# Fitting a minibinder to the strands of oxalate decarboxylase

A surface made of β-strands poses two chemical problems. Backbone amides need hydrogen-bond partners at the right spacing, and the side chains between them need complementary neighbors. At this site on bacterial oxalate decarboxylase, those side chains range from small aliphatic groups to aromatic rings and charged arginines.

Target sequence: MATTVAAALVTMPPGAVREMHWHPNADEWQYYISGQARMTVFDTGPNARTTDFSAGDIGYVPRNLGHYVENVGDTDVQFVGVFRAPRYEEVSLSNWLAHTPPRLVAQHLNIDEKLIAQWPDTSPGVMPKT

Starting binder, 70 residues: DVRVYLIIVDDDDDDGHVRVHASEPFEVTPEMVAILREFADALDRGDDWFFRRKDLRDLFERLVRVILRQ

The predicted pose of the binder on its target:
Amino acid sequence: MATTVAAALVTMPPGAVREMHWHPNADEWQYYISGQARMTVFDTGPNARTTDFSAGDIGYVPRNLGHYVENVGDTDVQFVGVFRAPRYEEVSLSNWLAHTPPRLVAQHLNIDEKLIAQWPDTSPGVMPKT
Amino acid sequence: DVRVYLIIVDDDDDDGHVRVHASEPFEVTPEMVAILREFADALDRGDDWFFRRKDLRDLFERLVRVILRQ
Repeated sequence: MATTVAAALVTMPPGAVREMHWHPNADEWQYYISGQARMTVFDTGPNARTTDFSAGDIGYVPRNLGHYVENVGDTDVQFVGVFRAPRYEEVSLSNWLAHTPPRLVAQHLNIDEKLIAQWPDTSPGVMPKT
Repeated sequence: DVRVYLIIVDDDDDDGHVRVHASEPFEVTPEMVAILREFADALDRGDDWFFRRKDLRDLFERLVRVILRQ
């Protein structure tokens, strides 16, 4: 049986966000290389926990917890994540919505179904500033 | 921009079989494999978060140095 470590390098320009997602198969340990980042992790407790990170800081996301990372500075954010896992897996907000009937997406969000027709059908991973 | 380097290190085998799945061309070096094997050992030890953070910081700094040379 193969045992593995997976790693991901993320680069985010100012104002960008690493899309809401979670990892079903492993905890994530993160190391922030540069920039000013803000990560929110959604916990089973009463609310989300938000923490700021800069170069040299270590972040941690427990397996299965939804999270996102925001670049709150004026330079690029870079961080690397490491997973004790046989492969990198993620479930992303955009990919989940893209594989859900538009009527049900509209019902969950209380919006007009026509608005969803213009949404992208692929996950970009990092969402640019609007 | 997300540049995902999916580095799979098989630690069931002494010869260090490596599978790489990346969004762009990426060379995996013996140094990187050694660092990733140390990550696996550190994460498997189950030490408290204090010891794990110190070990991981040292490993991350080494890993980042190797990754950014690419």

All structures and binding effects described here are computed, and none has been measured.

The binder begins with a strand paired to the target's N-terminal strand and two helices lying against nearby residues. Each round modifies the parent sequence, the best design so far, and only a variant that improves on it is carried forward. Substitutions always refer to the binder.

## Round 1: Asp10Gln and Asp11Thr

Binder Asp10 rests against target Ala2, and binder Asp11 hydrogen-bonds to target Thr3. Introducing these substitutions raises predicted affinity, giving a new parent sequence.

Gln10 hydrogen-bonds to the target backbone at Val5 and from Ala85 to Tyr88, while Thr11 pairs with target Val5. The strand slides into a different register, meaning its residues take new partners. Neutral polar groups may suit this backbone-rich spot.

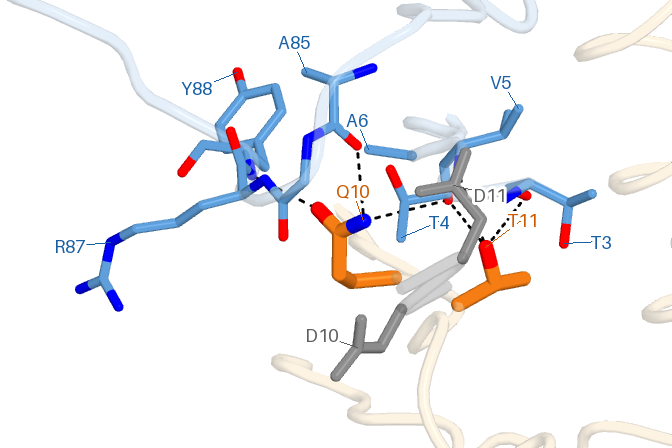
Asp10Gln and Asp11Thr near target Thr3, Val5 and Ala85 to Tyr88, with old side chains gray, new ones orange and target residues blue. Here and below, any dashes link polar atoms that lie close in one sampled model; the text follows the consensus of the predictions, so the two can differ.

## Round 2: Asp13Pro and Arg52Met

Binder Asp13 touches target Ala2 and Thr4, while binder Arg52 has no steady partner. The predicted outcome for target engagement is a large loss.

Met52 reaches target Trp29, but Pro13 loses contact and the register shifts. Proline's rigid backbone may unsettle the loop, though the two effects are not separated.

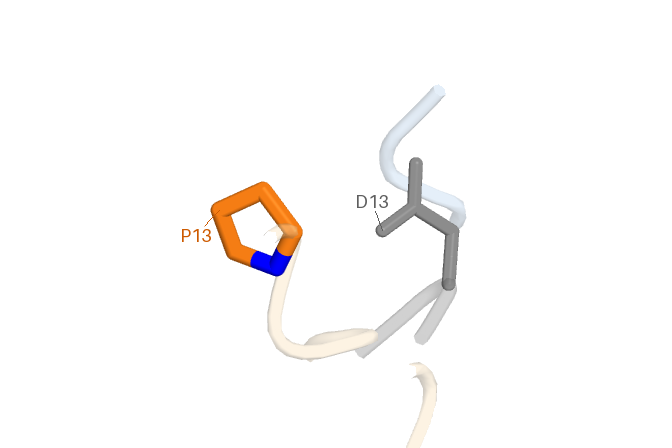
Asp13Pro, with no target residue near enough to draw.

## Round 3: Ile8Thr, Gln10Asp and Thr11Ile

Binder Ile8 lies against target Ala8 and Tyr88, while Gln10 and Thr11 hold their round 1 hydrogen bonds. In the modelled complex, this combination is affinity-reducing.

The strand moves, bringing Asp10 to target Thr4 and Ile11 to target Thr3. Thr8 only grazes the target, so lost nonpolar packing may contribute.

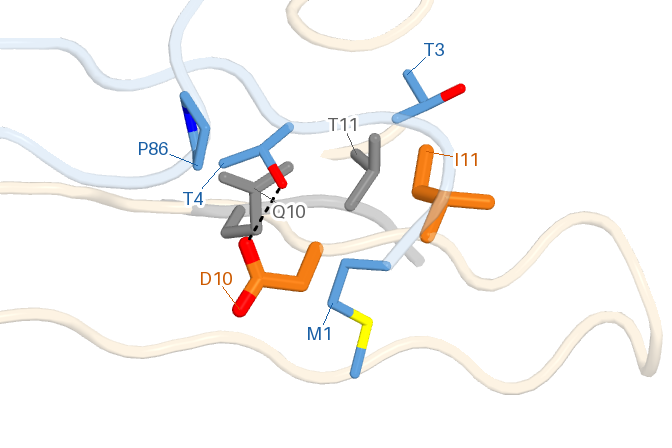
Gln10Asp and Thr11Ile near target Met1, Thr3, Thr4 and Pro86.

## Round 4: Leu36Gln and Leu63Trp

Binder Leu36 contacts target Val5, and binder Leu63 brushes target Val80 and Val82. Carrying both substitutions, the binder forms a far weaker predicted interaction than the parent sequence.

No reliable pose emerges. A polar amide or a bulky indole could disturb how the helices pack.

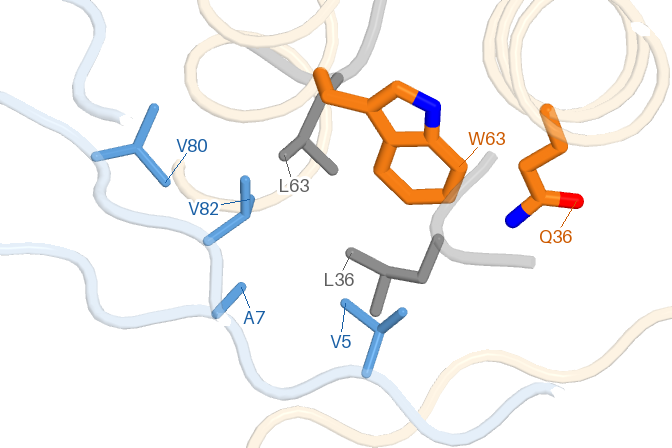
Leu36Gln and Leu63Trp near target Val5, Ala7, Val80 and Val82.

## Round 5: Val9Leu, Gln10Asp and Trp49His

Binder Val9 pairs with target Ala7, Gln10 has its backbone hydrogen bonds, and Trp49 has no steady partner. For this variant we'd expect stronger binding, and it becomes the parent sequence.

The register shifts, pairing binder Arg3, Tyr5 and Leu9 with target Thr11, Leu9 and Val5, respectively. The new leucine also packs against that valine, which may steady the strand. Asp10 makes little contact and His49 no steady one, so the glutamine's hydrogen bonds appear dispensable in this arrangement.

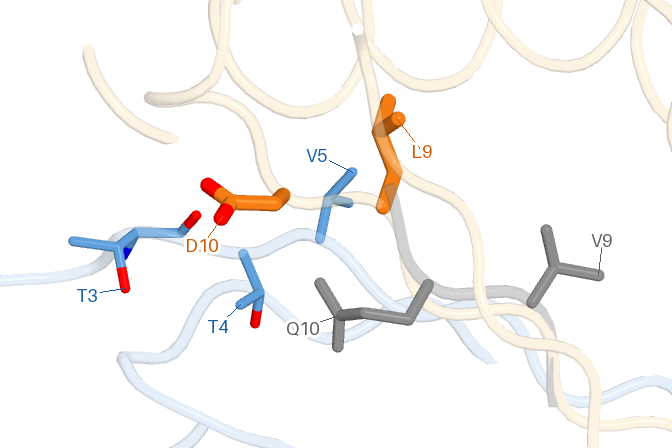
Gln10Asp and Val9Leu near target Thr3, Thr4 and Val5.

## Round 6: Tyr5Arg and Ile8Ser

Binder Tyr5 both pairs with and covers target Leu9, and binder Ile8 touches target Thr4. With these substitutions in place, the binder is predicted to underperform the parent sequence badly.

Arg5 keeps both contacts, but Ser8 barely reaches the target. Each substitution trades nonpolar surface for a polar group, plausibly weakening the packing.

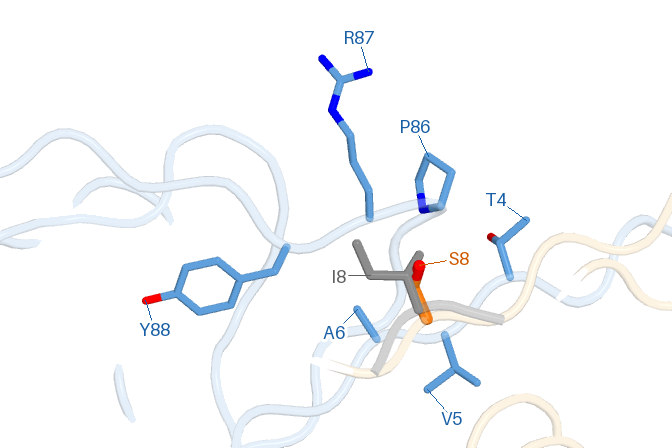
Ile8Ser near target Thr4 to Ala6 and Pro86 to Tyr88.

## Round 7: Tyr5Arg and Leu6Ala

Binder Tyr5 covers target Leu9, while binder Leu6 sits against target Ala8 and Tyr88. Introducing this pair sharply lowers predicted affinity.

Arg5 retains only backbone pairing, and Ala6 touches target Ala8 but no longer Tyr88. Hydrogen bonds alone seem insufficient once the side-chain packing thins.

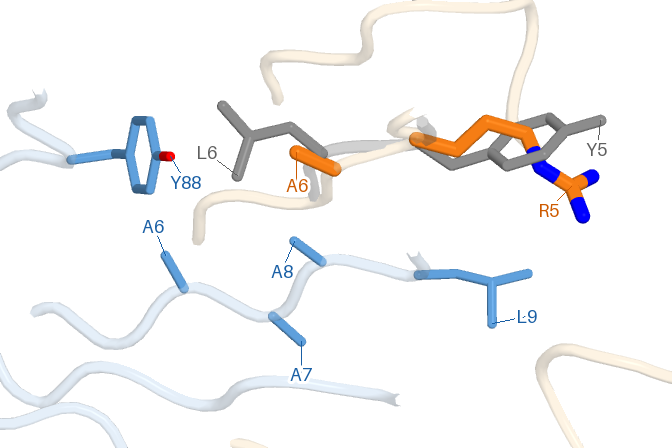
Tyr5Arg and Leu6Ala near target Ala8, Leu9 and Tyr88.

## Round 8: Arg3Thr and Tyr5Arg

Binder Arg3 and Tyr5 pair with target Thr11 and Leu9. The computed outcome for engagement is a large loss.

Both pairings survive, although packing rearranges farther along the strand, so the contacts explain little. Tyr5Arg is common to rounds 6 to 8, which casts suspicion on it without isolating it.

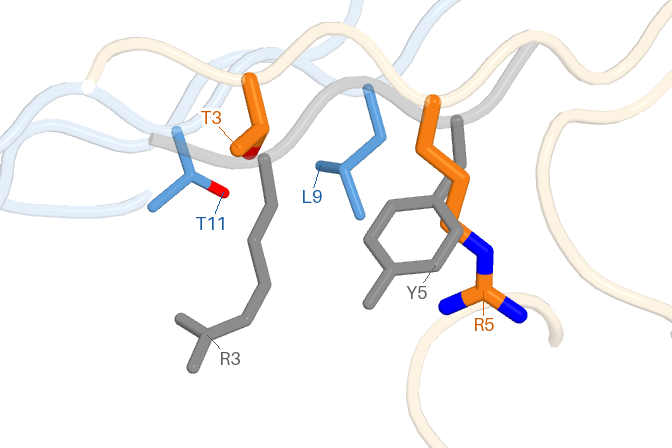
Tyr5Arg and Arg3Thr beside target Leu9 and Thr11.

## Round 9: Tyr5Asp, Ile8Thr and Thr11Glu

Binder Tyr5 and Ile8 contact target Leu9 and Thr4, while binder Thr11 engages target Thr3, Val5 and Arg84. In the complex, this variant is predicted to be affinity-reducing.

Asp5 keeps only backbone pairing, and Thr8 makes glancing contact. Glu11 holds target Thr3 but forms no salt bridge with Arg84. Polar replacements again seem to cost packing.

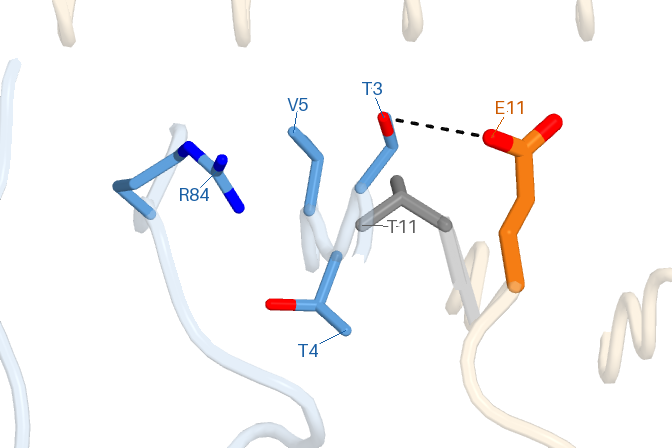
Thr11Glu near target Thr3, Thr4, Val5 and Arg84.

## Round 10: Arg3Thr and Asp44His

Binder Arg3 pairs with target Thr11, and binder Asp44 forms a salt bridge with target Arg84. Carrying these substitutions, the binder has a much weaker modelled interaction than the parent sequence.

Its position becomes uncertain. Histidine cannot supply aspartate's negative charge, a plausible cause, although Arg3Thr may share responsibility.

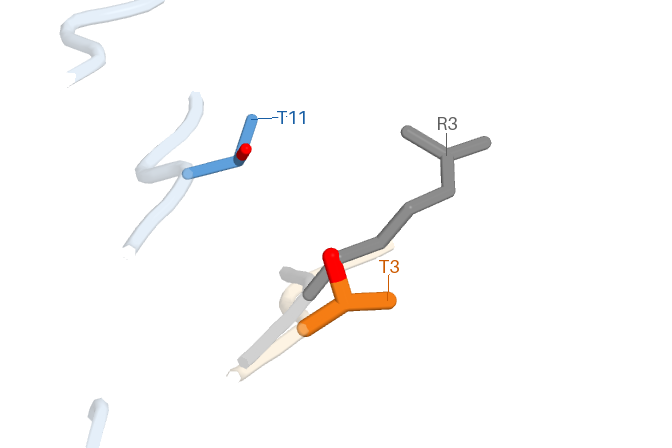
Arg3Thr beside target Thr11.

## Round 11: Val4Ile and Arg52Met

Binder Val4 contacts target Val10, and binder Arg52 just brushes target Trp29. We'd expect this variant to bind more strongly, so it becomes the parent sequence.

Ile4 keeps target Val10 and adds Arg18, while Met52 settles against target Trp29. Isoleucine adds a carbon while staying β-branched, and flexible methionine suits an aromatic face. Either could explain the gain. Met52 also appeared in round 2, suggesting that proline or the different pose caused that loss.

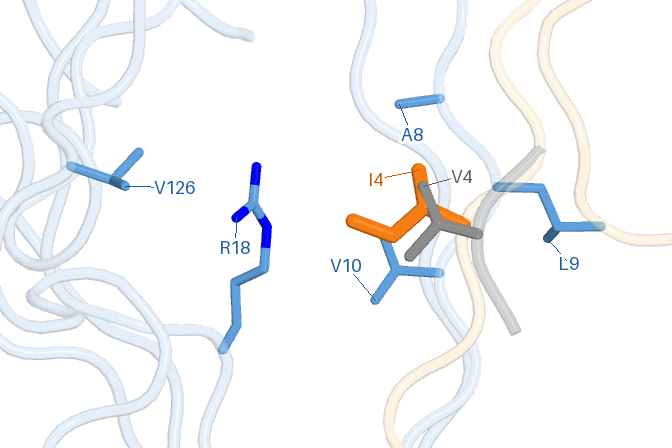
Val4Ile near target Ala8, Leu9, Val10, Arg18 and Val126.

## Round 12: Ile4Glu, Ile8Thr and Leu9Trp

Binder Ile4 touches target Val10 and Arg18, while binder Ile8 and Leu9 touch target Thr4 and Val5. With these substitutions in place, the binder falls far behind the parent sequence in predicted binding.

Glu4 and Thr8 have no steady partners, Trp9 skims target Val5, and the pose shifts. Removing three aliphatic contacts probably loosens the strand's pairing.

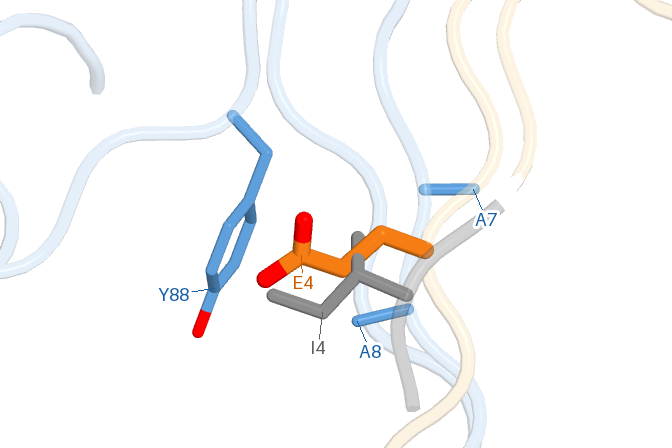
Ile4Glu near target Ala7, Ala8 and Tyr88.

## Round 13: Leu36Tyr, Asp44Asn and Phe60Gly

Binder Leu36 grazes target Val5 and Ala7, and Asp44 bridges to target Arg84. Binder Phe60 nestles among target Trp29, Gln30, Tyr31, Val80 and Val82. Introducing all three substitutions greatly lowers predicted affinity.

The complex has no dependable geometry. Glycine removes the ring and tends to destabilize helices, and asparagine removes the charge, so several causes are plausible.

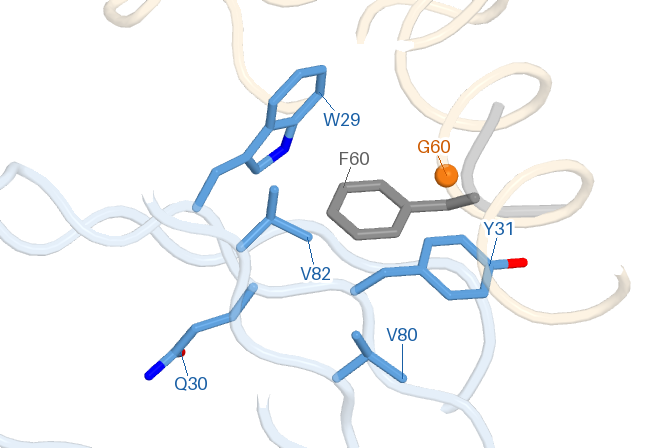
Phe60Gly near target Trp29, Gln30, Tyr31, Val80 and Val82.

## Round 14: Ile4Gln, Phe39Trp and His49Leu

Binder Ile4 contacts target Val10 and Arg18, Phe39 contacts target Val82, and His49 now contacts target Trp29 and Tyr60. The predicted outcome is a large loss of engagement.

Trp39 spreads over more of the target, but Leu49 loses contact and Gln4 moves to target Gly125 and Val126. Broader packing apparently cannot offset the disrupted strand pairing.

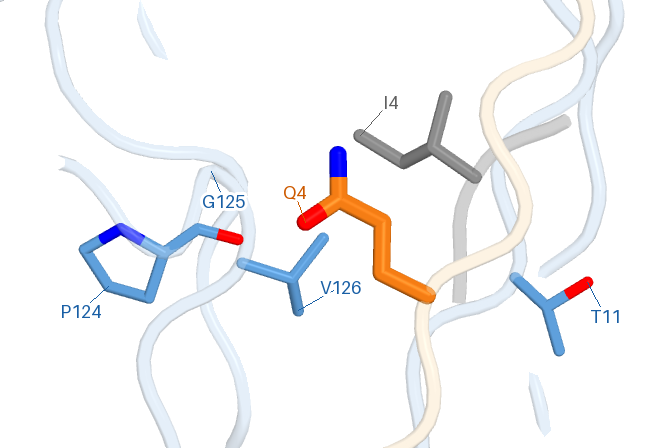
Ile4Gln near target Thr11, Pro124, Gly125 and Val126.

## Round 15: Val2Asp and Ile4Glu

Binder Val2 rests on target Met12, and binder Ile4 on target Val10 and Arg18. For the modelled complex, this pair is strongly affinity-reducing.

Neither acid finds a steady partner, and the register slips. Carboxylates are costly to bury, which probably makes them poor matches for methionine and valine.

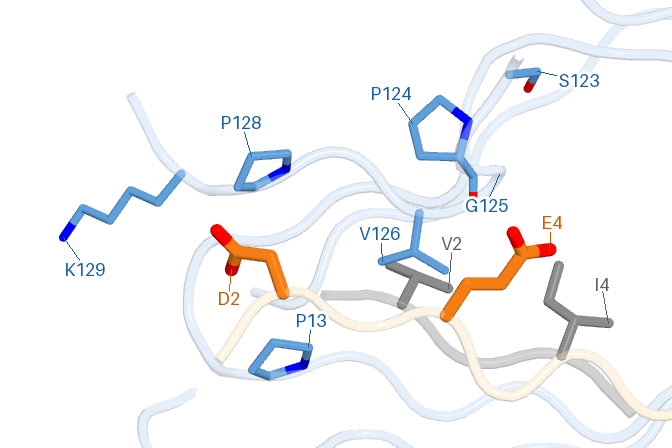
Val2Asp and Ile4Glu near target Pro13, Ser123 to Val126, Pro128 and Lys129.

## Round 16: Ile7Leu and Phe60Arg

Binder Ile7 pairs with target Ala7, and binder Phe60 occupies the patch around target Trp29 and Tyr31. Carrying both substitutions, the binder is predicted to interact far more weakly than the parent sequence.

It cannot be placed confidently. A charge on this largely nonpolar patch is the likelier problem, though leucine also favors strands less than isoleucine does.

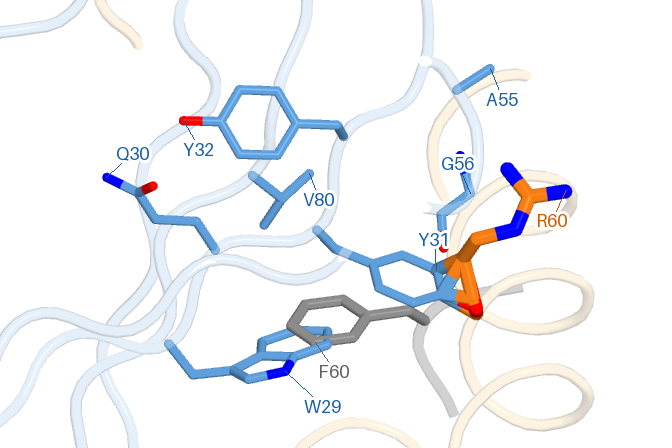
Phe60Arg near target Trp29 to Tyr32, Gly56 and Val80.

## Round 17: Leu9Met, Asp12Leu and Phe39Tyr

Binder Leu9, Asp12 and Phe39 touch target Val5, Thr3 and Val82, respectively. For this variant we'd expect much weaker binding than for the parent sequence.

No trustworthy pose remains to explain why. Tyrosine's hydroxyl may fit poorly beside valine, but that is conjecture.

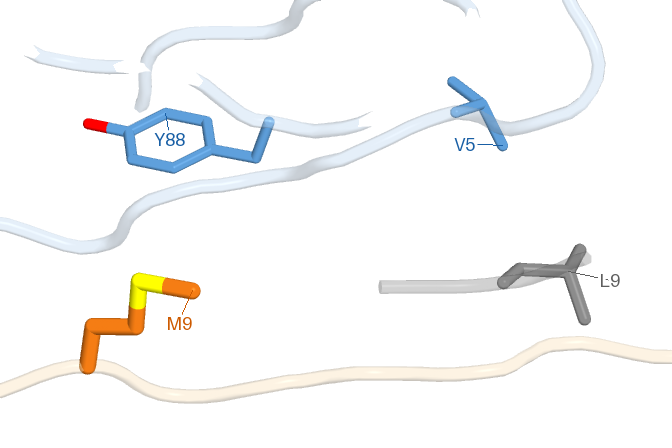
Leu9Met near target Val5 and Tyr88.

## What the target wants

The best design comes from round 11, with a confidently modelled interface and far better predicted binding than the start. It carries Val4Ile, Val9Leu, Asp11Thr, Trp49His and Arg52Met, with position 10 back to aspartate.

Final binder: DVRIYLIILDTDDDDGHVRVHASEPFEVTPEMVAILREFADALDRGDDHFFMRKDLRDLFERLVRVILRQ

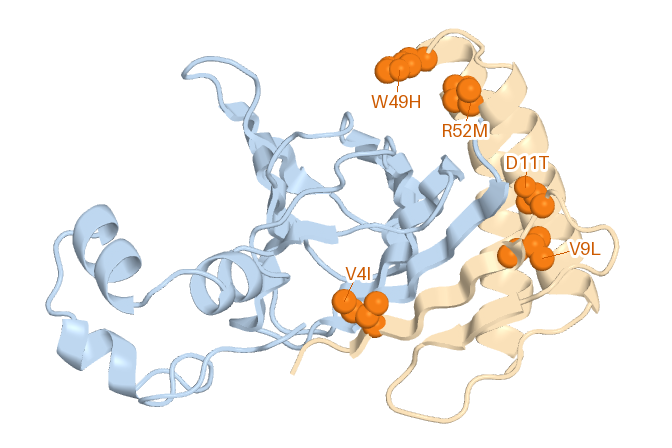
The final complex, with the target pale blue, the binder pale orange and side chains that differ from the start as orange spheres.

The predictions favor a strand whose positions 3, 5, 7, 9 and 11 pair with target Thr11, Leu9, Ala7, Val5 and Thr3. They favor aliphatic side chains at binder positions 2, 4, 6, 8 and 9, tyrosine at 5 over target Leu9, and threonine at 11 within reach of target Arg84.

On the helices, they favor binder Phe39 against target Val82, Phe60 in the patch around target Trp29 and Tyr31, Met52 on that same tryptophan, and an acid at 44 facing target Arg84.

They disfavor polar or charged replacements at the strand's packing positions, loss of the Phe60 ring or the Asp44 charge, and possibly proline at 13. Because every round combines substitutions, these preferences are inferences from groups of changes.